Antibody side chains against a phage tail assembly chaperone-like domain

The binder covers a surface of the target, a phage tail assembly chaperone-like domain-containing protein, made of a short helix near the N terminus, a neighbouring loop and strands, and one face of a longer helical stretch. The binder is an antibody Fv, with a heavy and a light variable domain. The structures are models, and every effect on binding described here comes from calculation, with nothing measured at the bench.

Target sequence: MARPTQDDFAVFTTRPKISTRDNDESSPTFGQRVVRDFTDAEWDDAKASAQYEIDNWDEAQLGRIRGERDYLLQQSDWAINNDSPLSSADQASVTTWRQELRDLPTSEADVADIVIPACPVSGVVDR

Starting design: VH: QVQLLESGAVLARPGTSVKISCKASGFPFNGNNIHWVKQRPGQGLEWIGGNYPISGKPMYDPKFQGRVTITADTSTSTVFMELSSLRSEDTAVYYCARYFFLTLDYWGQGTLVTVSS VL: DIQMTQSPSSLSASVGDRVTITCKASQDIYDQLSWYQQKPEKAPKSLIYYADFLKDGVPSRFSGSGSGTDYTLTISSLQPEDFATYYCLQLFIDEPTFGGGTKVEIK

Binder residues carry the prefix H: for the heavy chain or L: for the light chain, and residues without a prefix belong to the target. Numbering runs sequentially along each chain and follows no antibody convention. Each variant makes one swap in the best design so far and is compared with that design.

1. L:p.Tyr50Trp, in CDR-L2, is predicted to be harmful. In the starting design, the tyrosine rests against Ala10 and Thr14. The tryptophan variant cannot be placed on the target with confidence, so there are no new contacts to compare. The larger indole ring may not fit here, but that is only a guess. The tyrosine stays.

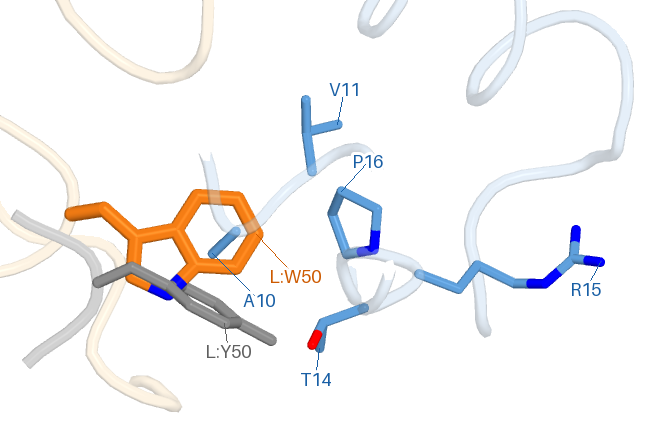
L:p.Tyr50Trp near Ala10, Thr14 and Pro16, with the old side chain in gray, the new one in orange and the target's residues in blue. Throughout, dashed lines are the polar contacts of just the one model drawn; only those that persist from model to model count as bonds in the text.

2. L:p.Asp56Lys reverses a charge in CDR-L2 and is predicted to stabilize the complex greatly. The aspartate forms a salt bridge with Arg64. The lysine finds other partners, lying against Asp8, pairing with its charge and hydrogen bonding to the backbone of Arg3. The pose also shifts: the backbones of H:Gln1 and H:Gly26 now hydrogen bond to Gln61, and H:Ser25 meets Arg64. Meanwhile, H:Phe100 leaves Ser49, L:Tyr50 leaves Ala10, and L:Phe92 loses its backbone bond with Ser19. The gain probably reflects both the new charge pair and the reseated heavy chain. This variant becomes the best design so far.

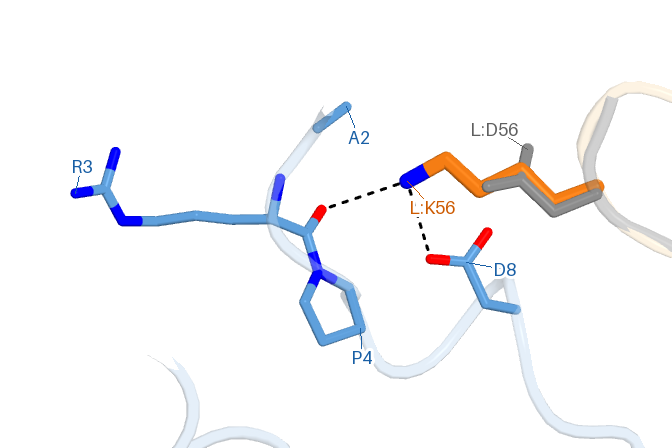
L:p.Asp56Lys with Arg3, Pro4 and Asp8, the old binder superimposed on the new pose.

3. L:p.Phe92Leu, in CDR-L3, is predicted to be helpful. The phenylalanine lies over the target's strands, touching Lys17, Ser19 and Val35. Leucine keeps Lys17 and Ser19 and trades Val35 for Ile18, while H:Leu102 settles onto Pro16. A smaller, still hydrophobic side chain may let the loop sit more snugly than a rigid ring allows. The leucine is carried forward alongside L:Lys56.

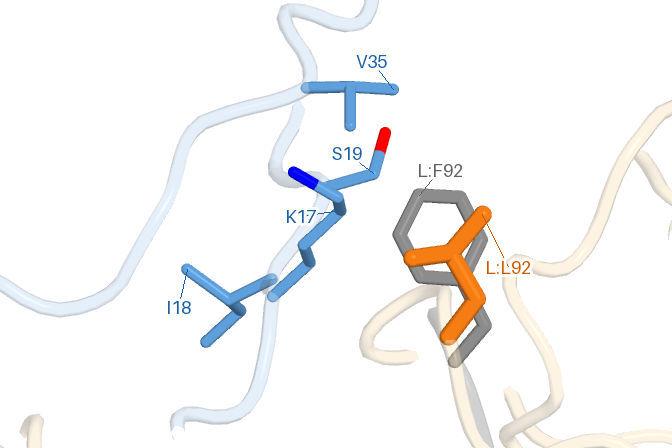
L:p.Phe92Leu beside Lys17, Ile18, Ser19 and Val35.

4. H:p.Arg98Val, at the base of CDR-H3, is predicted to be very harmful. The arginine forms a salt bridge with Glu53 on the long helix, whereas the short, uncharged valine makes no lasting contact with the target. H:Tyr106 picks up a hydrogen bond to Glu53 and H:Phe100 touches Ser49, but H:Gln1 loses its bonds to Gln61 and Arg64, and H:Ser25 comes off Arg64. The arginine therefore seems to supply a charge pair and also help position the heavy chain. It is retained.

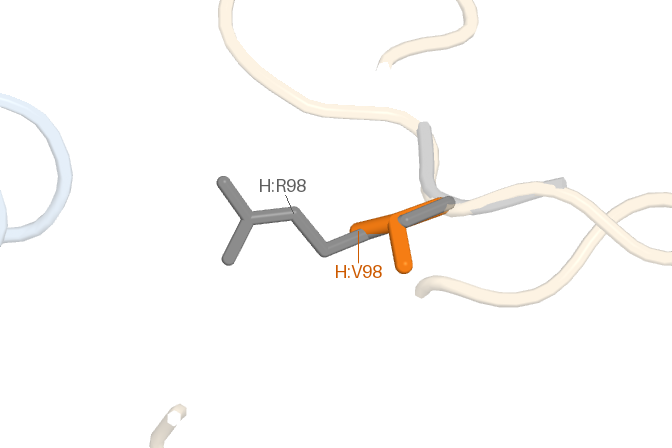
H:p.Arg98Val, with the old binder superimposed on the new pose and no target residue near enough to be drawn.

5. For H:p.Phe101Leu, in CDR-H3, the prediction is that the swap is harmless, with no clear gain. The phenylalanine sits against Val11. Leucine keeps that contact and adds Ala46, although L:Gln32 loses its packing and hydrogen bond with Lys17. These changes may offset each other, and this hydrophobic spot appears to accept either a ring or a branched chain. The design keeps phenylalanine.

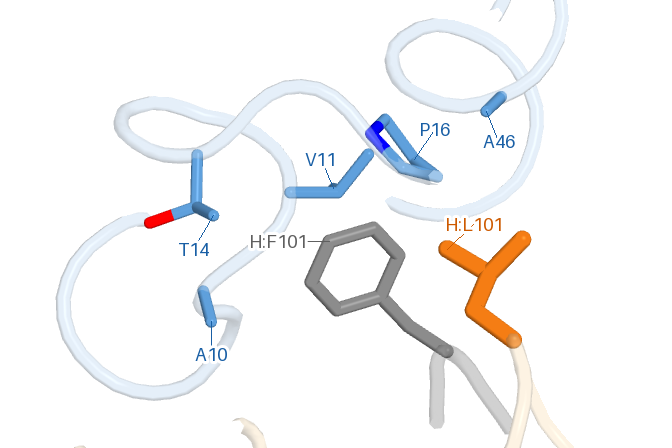
H:p.Phe101Leu among Ala10, Val11, Pro16 and Ala46.

6. L:p.Asp94Asn, in CDR-L3, is predicted to leave the stability of the complex about the same. The aspartate's salt bridge with Arg33 disappears, the neutral asparagine only grazes Ser19, and L:Leu92 slips off Ser19. Unlike the bridge to Glu53, this one seems dispensable. Exposed charge pairs often add little, because water solvates the separated charges well, and that may apply here. The swap is not adopted.

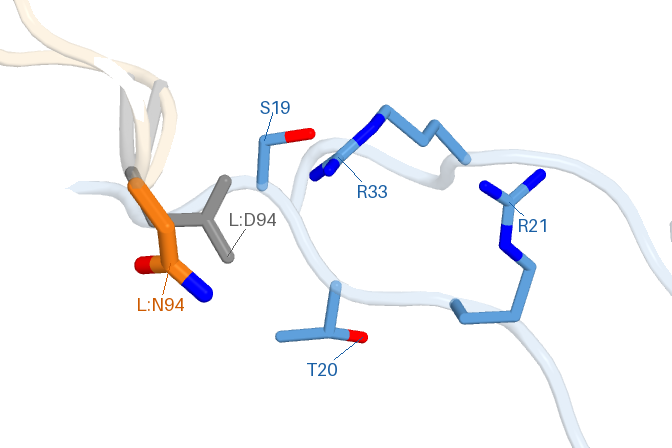
L:p.Asp94Asn near Ser19, Thr20 and Arg33.

7. L:p.Leu92Ile is predicted to be harmless but no improvement. Isoleucine touches Lys17, Ile18 and Ser19, as leucine does, and adds contact with Val35 and a backbone hydrogen bond to Ser19. Extra contacts do not automatically make a better design. The two isomers have the same size and similar hydrophobicity, which may matter more here than where they branch. Leucine remains.

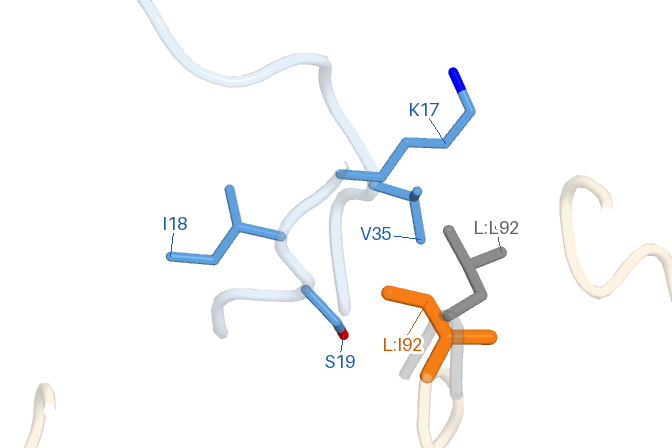
L:p.Leu92Ile against Lys17, Ile18, Ser19 and Val35.

8. L:p.Phe53Arg, in CDR-L2, is predicted to destabilize the complex. The phenyl ring lies across Asp8, Phe9 and Ala10 on the short helix. Arginine gives up that packing for a hydrogen bond to Thr14, and L:Lys56 no longer rests against Asp8. A flexible, charged side chain is apparently a poor replacement for a flat hydrophobic face, even with an acidic target residue nearby. The phenylalanine stays.

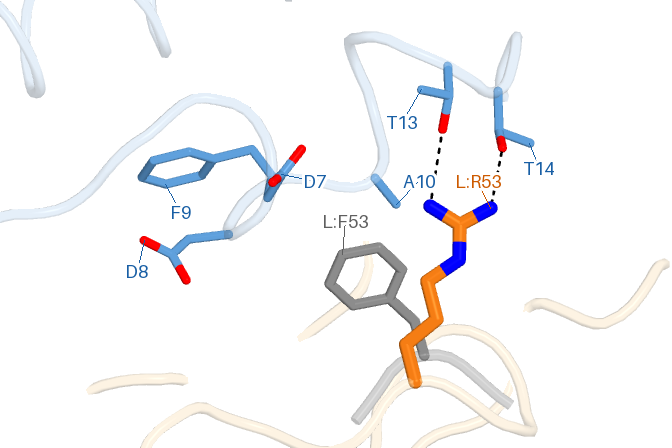
L:p.Phe53Arg near Asp8, Phe9, Ala10 and Thr14.

9. With H:p.Phe100Leu, in CDR-H3, the complex is predicted to be strongly destabilized. The phenylalanine spans Phe9 on the short helix and Ala50 on the long one. Leucine touches only Phe9, and H:Leu102 loses Pro16 as well. The ring's reach and flat shape probably let it fill the space between the helices. The same substitution is tolerated next door at H:101, so each aromatic position needs judging separately. H:Phe100 is kept.

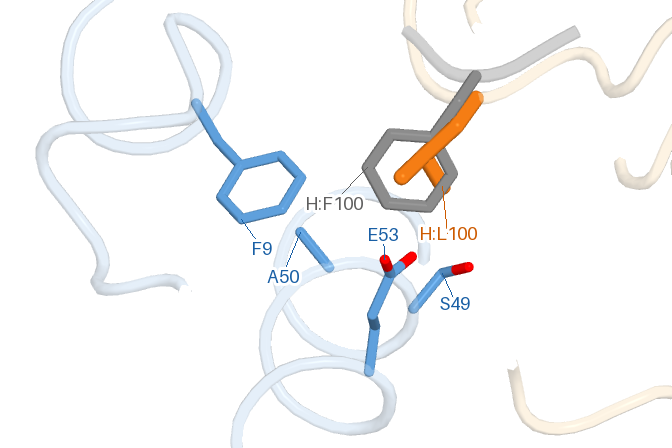
H:p.Phe100Leu with Phe9, Ser49, Ala50 and Glu53.

10. L:p.Leu92Asn is predicted to be harmful. Of the leucine's partners, Lys17, Ile18 and Ser19, asparagine retains only Ser19. The heavy chain also loses the contacts of H:Ile54 with Glu42 and H:Leu102 with Pro16. Asparagine is close to leucine in size, so polarity is the likelier problem. Taken with the phenylalanine and isoleucine results, this suggests that the site prefers a medium-sized aliphatic group. Leucine is again retained.

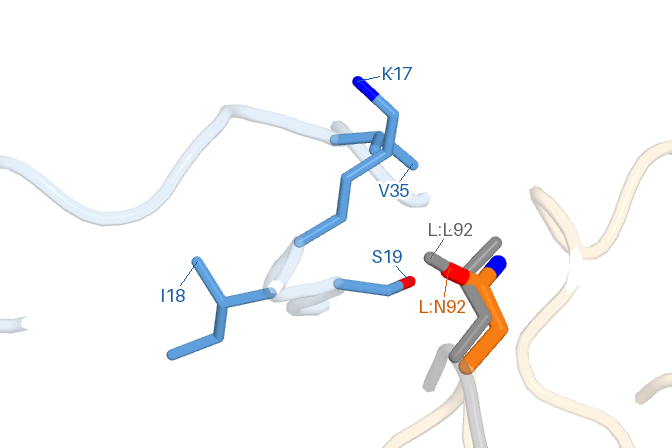
L:p.Leu92Asn facing Lys17, Ile18, Ser19 and Val35.

11. L:p.Ile93Val, in CDR-L3, is predicted to be neutral. The isoleucine leans on Arg33, and valine touches both Arg33 and Ser19. The swap removes a single carbon and preserves the branched, hydrophobic character, which fits the lack of a clear effect. The best design so far is unchanged.

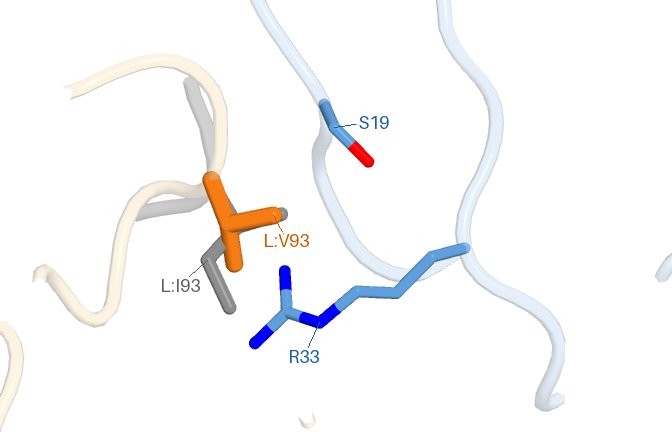
L:p.Ile93Val next to Ser19 and Arg33.

12. L:p.Asp94Phe is predicted to be neither helpful nor harmful. The salt bridge with Arg33 gives way to a backbone hydrogen bond with the same residue. H:Tyr52 gains packing on Thr20 and hydrogen bonds to the backbones of Ser19 and Thr20, while H:Leu102 loses Pro16. Acidic, neutral polar and aromatic side chains all fare alike at L:94, suggesting that little depends on this side chain. Aspartate stays.

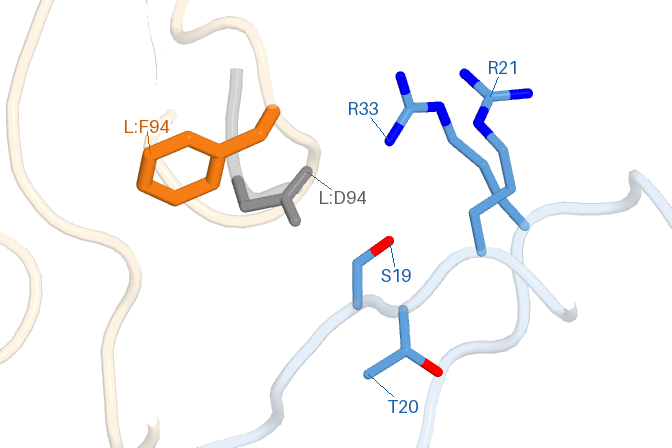
L:p.Asp94Phe by Ser19, Thr20, Arg21 and Arg33.

13. L:p.Ile93Ser is predicted to stabilize the complex. Where isoleucine leans on Arg33, serine only brushes Arg33 and Ser19, so the local contacts do not explain the benefit. The gains appear in CDR-H3, where H:Phe100 reaches Ser49 and H:Phe101 reaches Phe38. Since valine makes no difference, it may take a still smaller or more polar residue to let the binder settle in this way. The serine joins L:Lys56 and L:Leu92 in the best design so far.

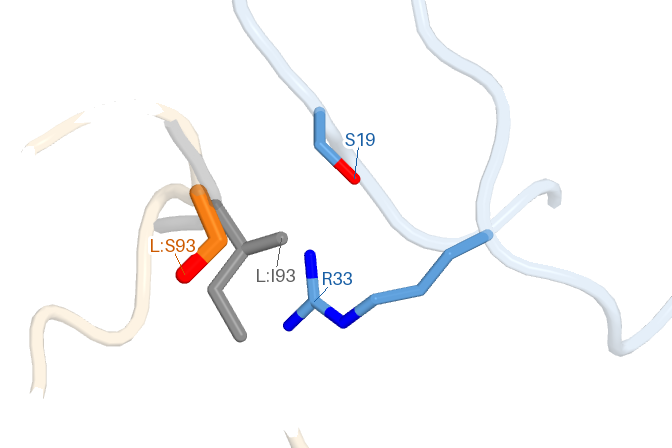
L:p.Ile93Ser alongside Ser19 and Arg33.

14. H:p.Gly26Tyr, in CDR-H1, is predicted to be harmful. The glycine's backbone hydrogen bonds to Gln61. Tyrosine loses that bond and lies against Gly63 and Arg64, and H:Phe101 gains Ser49. However, H:Gln1, H:Gln3 and H:Ser25 all lose contact with Arg64. The bulky ring seems to displace neighbours that already fit the helix, and it may also restrict a backbone that needs glycine's flexibility. Glycine is retained.

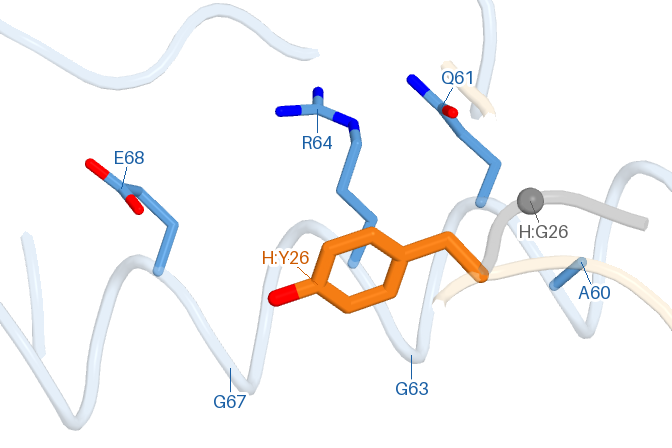
H:p.Gly26Tyr near Gln61, Gly63 and Arg64.

The best design overall is variant 13, which combines L:p.Asp56Lys, L:p.Phe92Leu and L:p.Ile93Ser. It is predicted to form a much more stable complex than the starting design, and its interface is modelled with confidence.

Final design: VH: QVQLLESGAVLARPGTSVKISCKASGFPFNGNNIHWVKQRPGQGLEWIGGNYPISGKPMYDPKFQGRVTITADTSTSTVFMELSSLRSEDTAVYYCARYFFLTLDYWGQGTLVTVSS VL: DIQMTQSPSSLSASVGDRVTITCKASQDIYDQLSWYQQKPEKAPKSLIYYADFLKKGVPSRFSGSGSGTDYTLTISSLQPEDFATYYCLQLLSDEPTFGGGTKVEIK

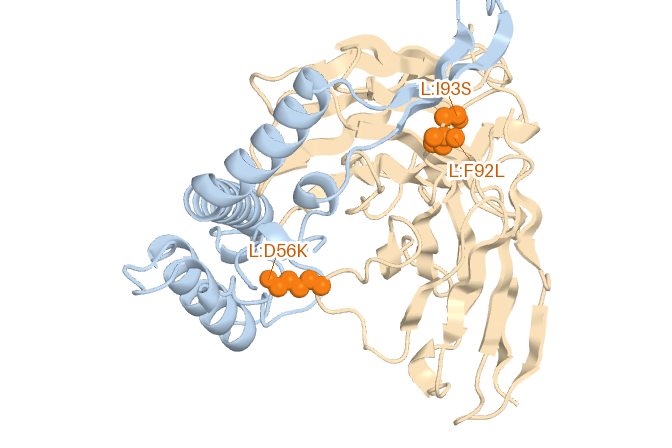
The whole final complex, with the target in pale blue, the binder in pale orange and the side chains that differ from the start as orange spheres.

On the target's helices, the predictions favor a long, positive side chain at H:98 to pair with Glu53, and an aromatic ring at H:100 to span Phe9 and Ala50. Replacing these with valine and leucine, respectively, brings the largest predicted losses. Near the target's N terminus, they favor lysine over aspartate at L:56, reaching Asp8 and the backbone of Arg3, with phenylalanine at L:53 lying on the short helix.

Over the strands, the predictions favor leucine or isoleucine at L:92, against Lys17, Ile18 and Ser19, and a small, polar serine at L:93. There is more freedom at H:101, where phenylalanine and leucine both serve, and at L:94, whose salt bridge with Arg33 appears optional. They argue against arginine at L:53, a polar amide at L:92, a bulky ring at H:26 where the heavy chain approaches Gln61 and Arg64, and, for less certain reasons, tryptophan in place of L:Tyr50.